Biochemist: The target is an integrase core domain protein from Segatella oris.

Target sequence: MIDERDPQADGTRFGDWEMDTIVGKDGRGAILTLVERSKDYLLMRKLPQGKNAQALARTAVAMLTPFIGTIRSITTDNGSEFACHKFIAQRLKTKVYFAQTYCSWEKGNIEDTNKLIGQYIPKGTAFEQYDDNRIKQIQMKINARPRKKLNFATPKQEFYNLII

The starting design is a 73-residue minibinder: MEDIEDLFQQLLDFLIRAAYSGMSEEDLKAALREYMDLIEEYAEESGDEEFDEDFFEVVFDVMEDMIEAFRNR

Co-folded model of the target and the binder:
């Protein structure tokens, strides 16, 4: 699979999601992240079995099921971790794309999101010290943060304005 | 429909309509709980083991956030 991308996923269309993982200290533990690209809305969840592909897929489906019908595409650069991508695509009624590289606007969005997450979860953190409630609190704080890109509205406000 | 994903689509549509009709955050969350209990019961009867308690906990958590967002717009 070379570089694949939905040609209509241009960073302004609603419903295009970026899927990735954050690895804990010494490669132990993982957090699944999902970001809606147009509004930078973030979903985060600890993975009970680390980077196990089946557990990743089930968690991704559960996190996005509330938005079923609105999901246009899902993109990731972690092909091996998302080996169960067909399950994700089937359950969420969408397509999963595997990008080898990201273009300039994609890299900018990924870097901005990672910078915000890093303020609460520094690189090298032992995820055993963070329970599910703490991860949810961090997600909520990031989604409530005004963004210049959104004319100083928040990802939460902008994302849910389009769900309705 | 027998597809669990279709049931979640119906739940989303219901919550959106209820929010537009002025249902309170408290009543939306209560309705979410009742609806999720029905979907969970349906999943158990269908024997689809992919939809376990952990799955529904994650879905419920995200949908509560959605309801809060609807009321705080």
């Amino acid at each position: 699979m070379i570089d694949e991308r939905d040609p209509q996923a241009d960073g302004t269309r609603f419903g295009d999601w970026e899927m990735d993982t954050i690895v804990g200290k010494d490669g132990r533990g993982a957090i699944l992240t999902l970001v809606e690209r147009s509004k930078d809305y973030l979903l985060m969840r600890k993975l009970p079995q680390g980077k196990n592909a089946q557990a990743l897929a089930r968690t991704a489906v559960a996190m996005l099921t509330p938005f079923i019908g609105t999901i246009r595409s899902i993109t990731t650069d972690n092909g091996s971790e998302f080996a169960c991508h067909k399950f994700i695509a089937q359950r969420l009624k969408t397509k999963v794309y595997f990008a080898q590289t990201y273009c300039s606007w994609e890299k900018g969005n990924i870097e901005d999101t990672n910078k915000l997450i890093g303020q609460y979860i520094p690189k090298g953190t032992a995820f055993e010290q963070y329970d599910d409630n703490r991860i949810k609190q961090i997600q909520m704080k990031i989604n409530a943060r005004p963004r210049k890109k959104l004319n100083f509205a928040t990802p939460k406000q902008e994302f849910y304005n389009l769900i309705i | 429909m027998e597809d669990i994903e279709d049931l979640f689509q119906q739940l989303l549509d219901f919550l959106i309509r209820a929010a537009y009709s002025g249902m309170s955050e408290e009543d939306l969350k209560a309705a979410l709980r009742e609806y999720m209990d029905l979907i969970e019961e349906y999943a158990e009867e269908s024997g689809d083991e992919e939809f376990d308690e952990d799955f529904f906990e994650v879905v419920f958590d995200v949908m509560e956030d959605m309801i809060e967002a609807f009321r705080n717009r």

How does it sit?

Structural biologist: All structures and outcomes here are computed and may not reflect real binding. The binder's helix 3 lies along the target's A62, P66, F67 and Y160, while helix 1 reaches target I68, I163 and I164. Acidic binder residues pair with target R45, R91, K93 and K136.

Biochemist: In the binder, Q9 touches target I68, L12 target F67, and M66 target P66, F67 and Y160. Do Q9A, L12F and M66T strengthen predicted binding?

Structural biologist: No, predicted binding weakens greatly. F12 adds target P66 and I163, but A9 only grazes I68, and T66 keeps just Y160, with a hydrogen bond. Short, polar threonine probably covers this hydrophobic patch poorly.

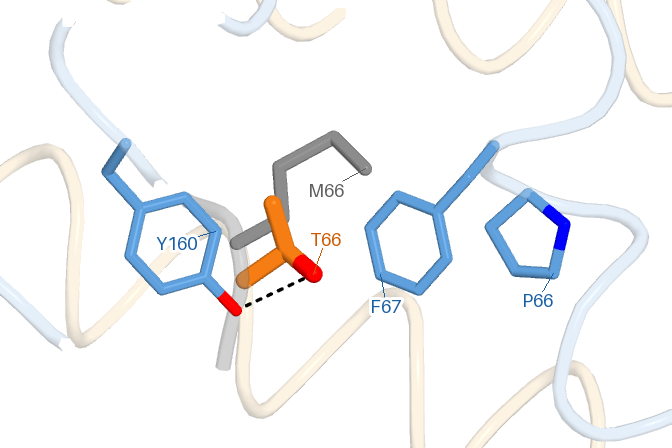
M66T beside target P66, F67 and Y160, with the old side chain gray, the new one orange and target residues blue. In every panel, a dashed line is a polar contact in that particular model; the description keeps to bonds found in a majority of the models.

Biochemist: V59 rests on target A62, T65 and P66; R73 touches target I164 and hydrogen-bonds to N161. Are V59I and R73W harmful or helpful?

Structural biologist: Harmful, by prediction. I59 loses target P66, and W73 keeps I164 without the hydrogen bond. Either loss could matter.

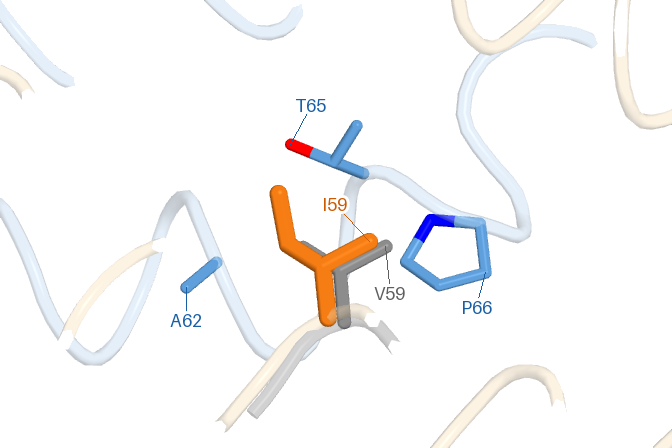
V59I with target A62, T65 and P66.

Biochemist: E57 grazes target R45, D61 pairs with target R45 and K136, and D65 with K136. Are E57Y, D61S and D65L favourable?

Structural biologist: No, they are predicted to be very unfavourable, with no reliable placement of the binder. Removing acids opposite basic target residues is a plausible cause.

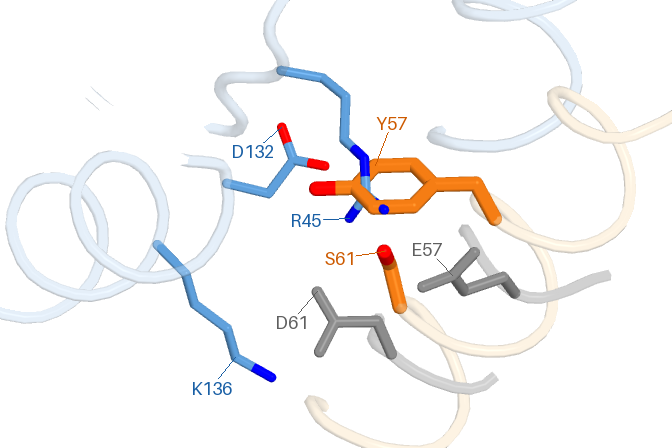
E57Y and D61S laid onto the earlier pose, near target R45 and K136.

Biochemist: F55 contacts target V61 and A62, E57 brushes target R45, and E68 has no consistent partner. Are F55I, E57A and E68F likely to hurt?

Structural biologist: Yes, predicted binding suffers badly and the pose becomes uncertain. Branched isoleucine may fit position 55 poorly, but its effect isn't isolated.

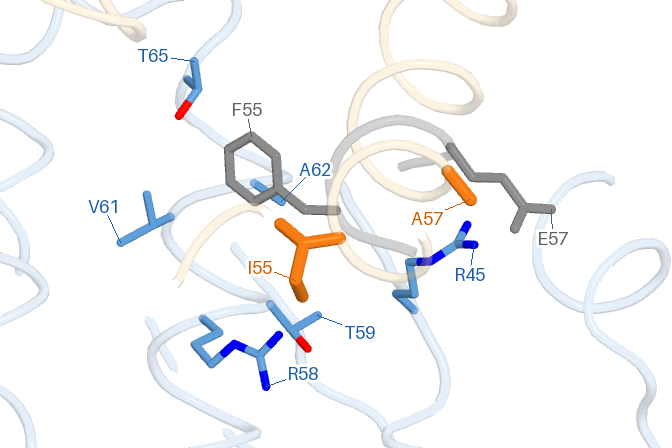
F55I and E57A near target R45, V61 and A62.

Biochemist: In the binder's loop, D48 and E50 pair with target R91, and E50 touches target F87. Are D48Y and E50F likely to strengthen binding?

Structural biologist: No, they are predicted to be neutral, so we keep the starting design. Y48 finds no stable partner, while F50 lies against target R58, V61 and F87, with a backbone hydrogen bond to R58. That packing may offset the lost salt bridges.

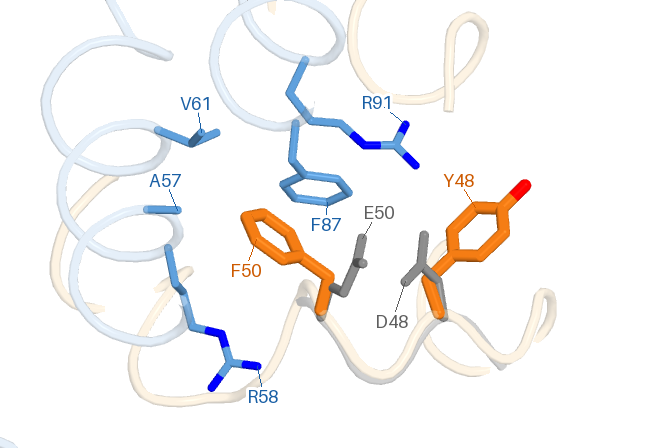
D48Y and E50F near target R58, V61, F87 and R91.

Biochemist: E5 touches target I68 and pairs with R91, which binder F51 also contacts. Do E5Q and F51P give stronger binding than the running best?

Structural biologist: No, modelled binding weakens. Q5 hydrogen-bonds to target T65 and still touches R91, but P51 only skims R58. Binder D48 and E50 lose their salt bridges too, suggesting that proline reshapes the loop.

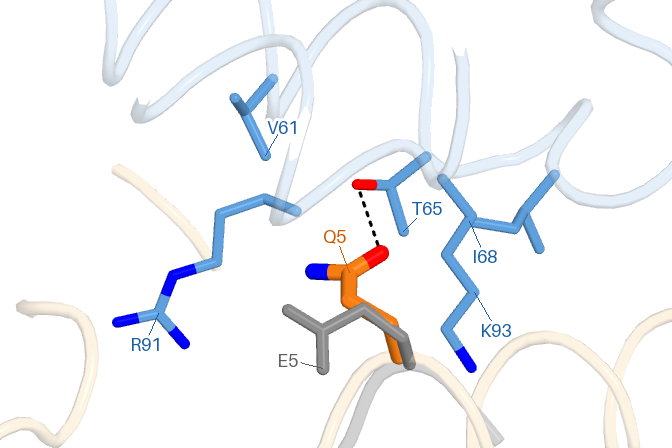
E5Q near target T65, I68 and R91.

Biochemist: F55 sits on target V61 and A62, and R73 meets target N161 and I164. Would F55M and R73Q harm or help?

Structural biologist: They are predicted to help, and this mutant becomes the running best. M55 keeps both partners and adds target R58 and F87, while Q73 preserves arginine's contacts. Flexible methionine probably fits this surface better than a rigid ring, although the mutations aren't separated.

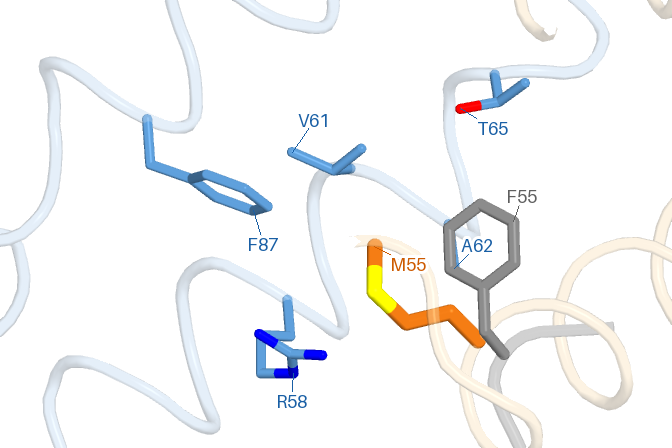
F55M among target R58, V61, A62 and F87.

Biochemist: I16 touches target I164, and M55 spans target R58, V61, A62 and F87. Are I16T and M55E favourable?

Structural biologist: No, the prediction is much worse. T16 retains target I164. E55 gains a salt bridge to target R58 but loses V61 and F87, while binder D52 loses its own bridge to R58. A charge seems a poor substitute for nonpolar packing here.

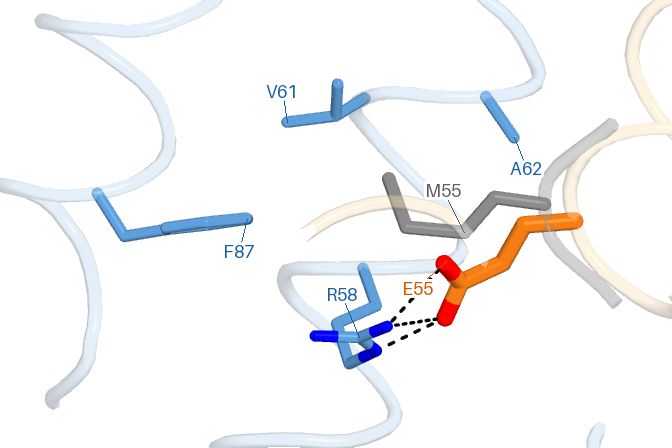
M55E with target R58, V61, A62 and F87.

Biochemist: L12 now grazes target P66, D61 pairs with target R45, and V62 covers target P66 and F67. Will L12Q, D61E and V62E hurt?

Structural biologist: Yes, they are predicted to hurt. Q12 makes only faint contact, and E61 keeps its salt bridge. E62 also pairs with target R45 but leaves P66 and F67, probably a costly trade.

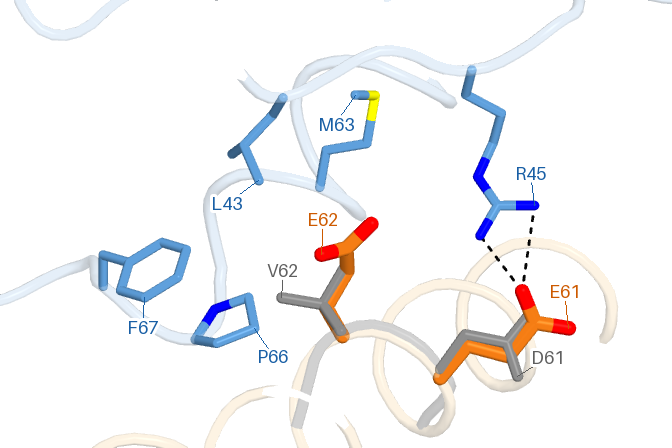
D61E and V62E near target R45, P66 and F67.

Biochemist: I4 brushes target R91, while E5 and E50 pair with it. E5 also touches target I68, and E50 target R58 and F87. Should I4L, E5Q and E50P strengthen binding?

Structural biologist: No, predicted affinity falls sharply. L4 reaches target K93, but Q5 and P50 make only glancing contacts, and binder M55 loses target F87. Proline may distort the loop leading into helix 3.

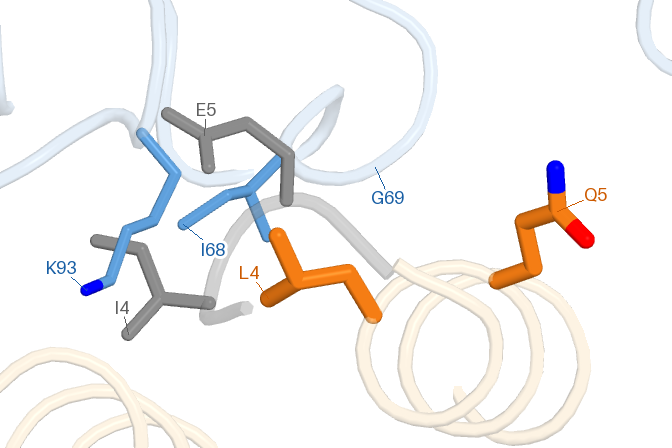
I4L and E5Q near target I68, G69 and K93, with the old binder laid onto the new pose.

Biochemist: E49 has no regular partner, and E50 meets target R58, F87 and R91. Do E49R and E50K improve on the running best?

Structural biologist: No, computed binding is far weaker. R49 touches target F87 and makes a backbone hydrogen bond with R91, while K50 keeps only the one with R58. Positive charges probably sit badly between these target arginines.

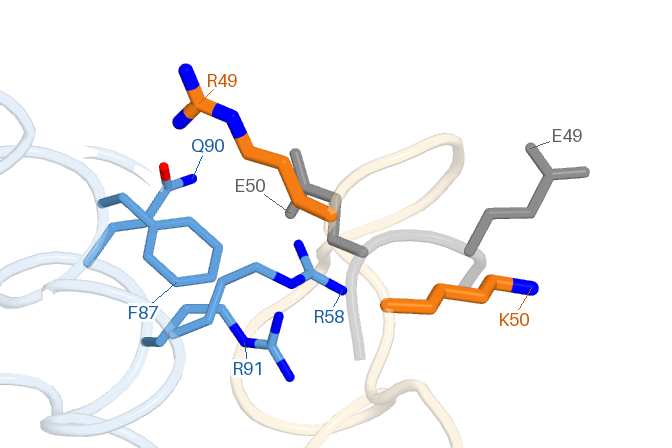
E49R and E50K near target R58, F87 and R91.

Biochemist: I4 lightly touches target R91, and F51 skims target V61, T65 and R91. Are I4T and F51K harmful or helpful?

Structural biologist: Very harmful in the prediction, which settles on no dependable pose. Such light contacts don't explain that, though lysine might repel target R91.

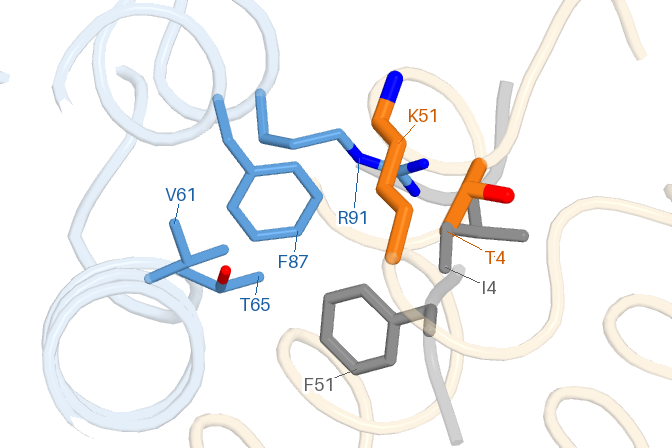
I4T and F51K laid onto the earlier pose, near target V61, T65 and R91.

Biochemist: E50 pairs with target R91, D52 with target R58, and Q73 hydrogen-bonds to target N161. Are E50Y, D52Y and Q73K favourable?

Structural biologist: No, they are predicted to be strongly unfavourable. Y50, Y52 and K73 touch target F87, R58 and I164 respectively, but those polar links vanish. An aromatic at 50 was tolerated alongside D48Y, so the combined losses may be responsible.

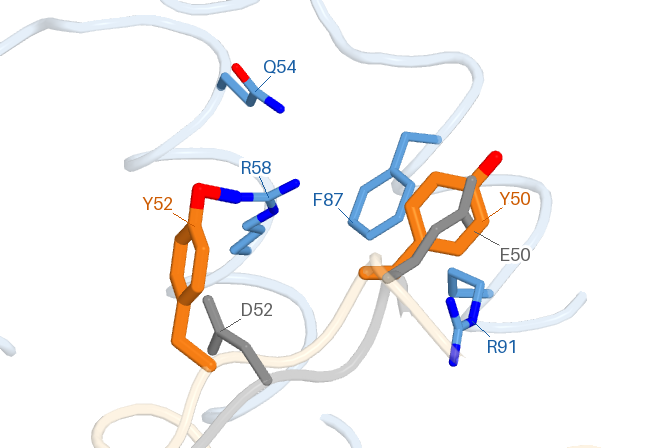
E50Y and D52Y near target R58, F87 and R91.

Biochemist: M55 lies against target R58, V61, A62 and F87, V59 against target A62 and P66, and A69 against target Y160. Are M55H, V59L and A69V likely to hurt?

Structural biologist: Yes, severely by prediction, and the binder's position is unresolved. Polar histidine or crowding from the larger residues at 59 and 69 could be responsible.

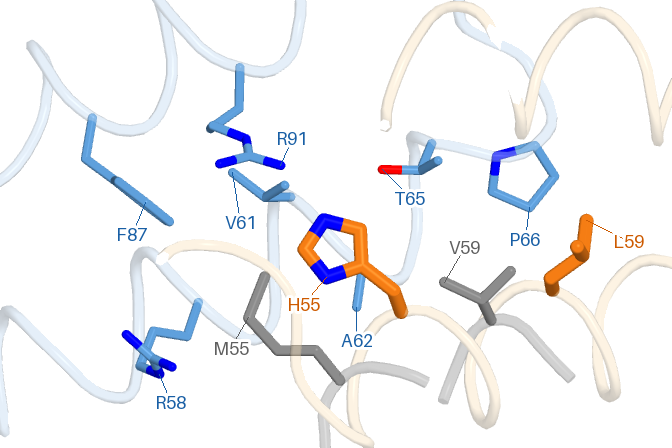
M55H and V59L laid onto the earlier pose, near target V61, A62, P66 and F87.

Biochemist: Binder L12 brushes target P66, and binder M63 rests on it. Are L12M and M63R likely to strengthen binding?

Structural biologist: No, predicted binding drops steeply, without a trustworthy pose. Arginine may be hard to accommodate against that nonpolar proline ring.

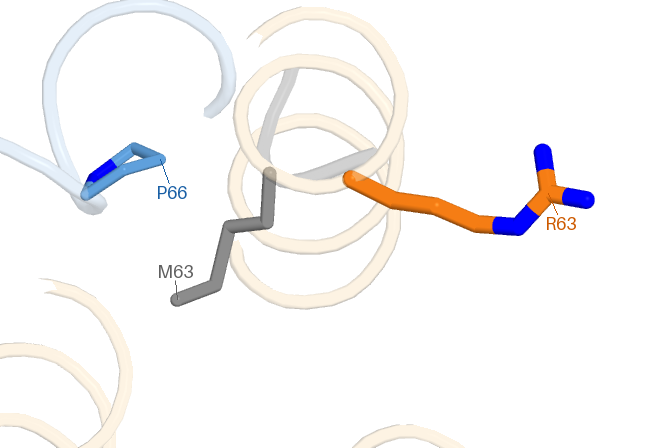
M63R laid onto the earlier pose, beside target P66.

Biochemist: F51 grazes target V61, T65 and R91, V58 contacts target R45, A62 and M63, and binder M63 meets target P66. Do F51L, V58A and M63I give stronger binding?

Structural biologist: No, it is predicted to be far weaker, with no clear docking arrangement. Alanine may leave a gap at 58, though either other mutation could contribute.

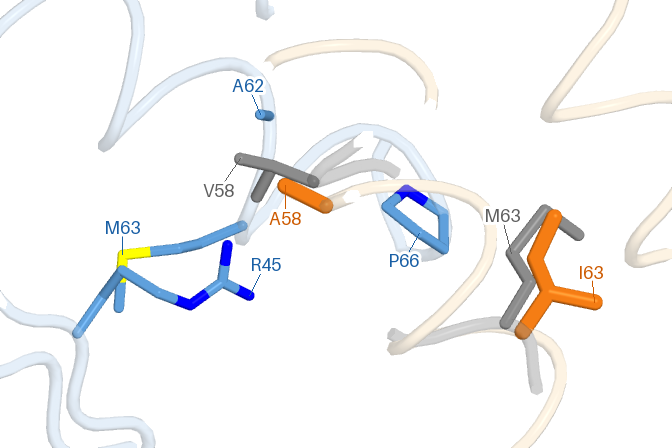
V58A and M63I near target R45, A62, M63 and P66.

Biochemist: E5 touches target I68 and pairs with R91, Y20 touches target I164, and V58 meets target R45, A62 and M63. Would E5G, Y20K and V58I harm or help?

Structural biologist: They help in the prediction, making this mutant the running best. G5 gives up the salt bridge, while K20 and I58 keep their partners. Binder L12, I16 and F51 now settle against target F67, I163 and R91 respectively. Isoleucine may fill its site better, or glycine may let helix 1 approach more closely.

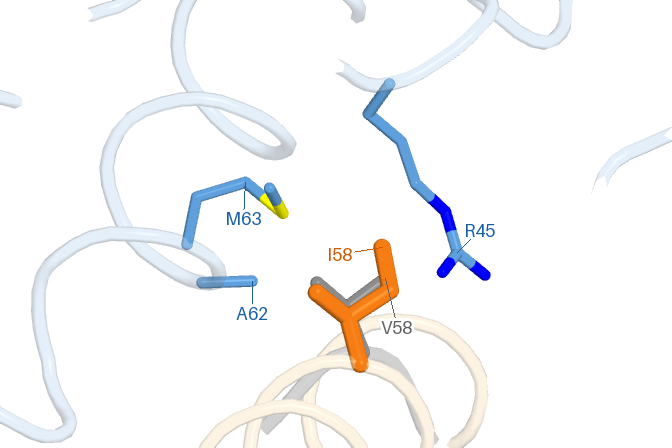
V58I with target R45, A62 and M63.

Biochemist: G5 skims target I68 and K93, and Q9 skims target I68 and G69. Are G5H and Q9A favourable?

Structural biologist: No, predicted binding weakens. H5 packs against target I68 and A9 just brushes it, but binder L12, F51 and M55 lose target F67, R91 and F87 respectively. Added bulk at 5 may shift the binder.

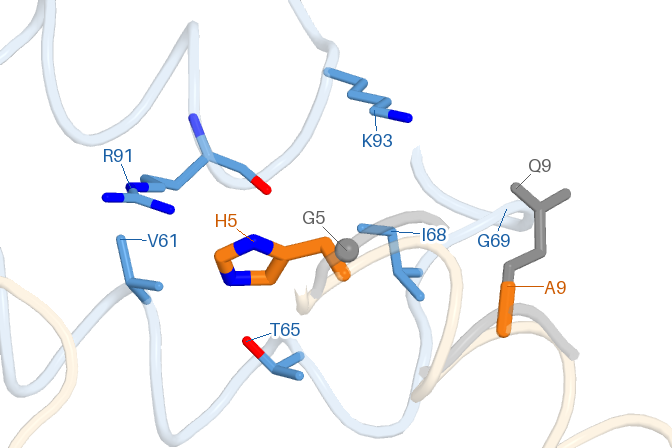
G5H and Q9A near target I68, G69 and K93.

Biochemist: Which design is best overall?

Structural biologist: The one carrying E5G, Y20K, F55M, V58I and R73Q. Its predicted binding is far better than the start's, and its interface is modelled with confidence.

Final sequence: MEDIGDLFQQLLDFLIRAAKSGMSEEDLKAALREYMDLIEEYAEESGDEEFDEDMFEIVFDVMEDMIEAFRNQ

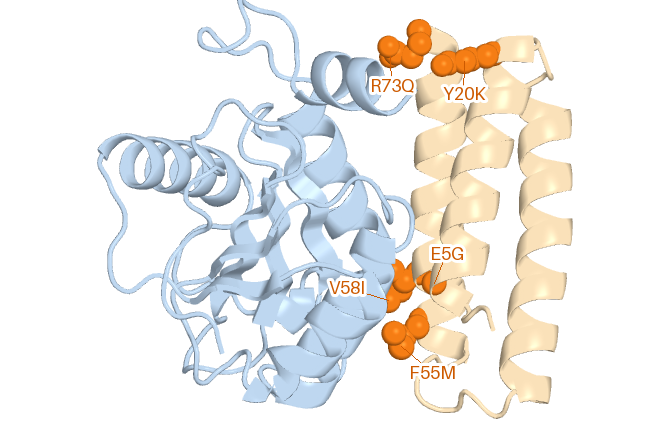
The final complex, with the target pale blue, the binder pale orange and side chains that differ from the start as orange spheres.

Biochemist: What does this target want from a binder?

Structural biologist: The predictions favour a nonpolar face on the binder's helix 3: flexible M55 against target V61 and F87, branched I58 and V59 over target A62, and V62, M63 and M66 around target P66. Binder L12, I16, A69 and F70 extend it across target F67, Y160, I163 and I164, and polar Q73 hydrogen-bonds to target N161.

Around that face they favour acids, with binder D3 and D6 facing target K93, D48 and E50 facing R91, D52 facing R58, D61 facing R45 and D65 facing K136. Some salt bridges are dispensable: binder position 5 does well as glycine, and extra packing appears able to replace those at 48 and 50.

The predictions argue against polar or charged residues in the nonpolar face, proline or positive charge at binder positions 49 to 51, and stripping the acids from helix 3. Every mutant combines mutations, so each single-position preference remains an inference.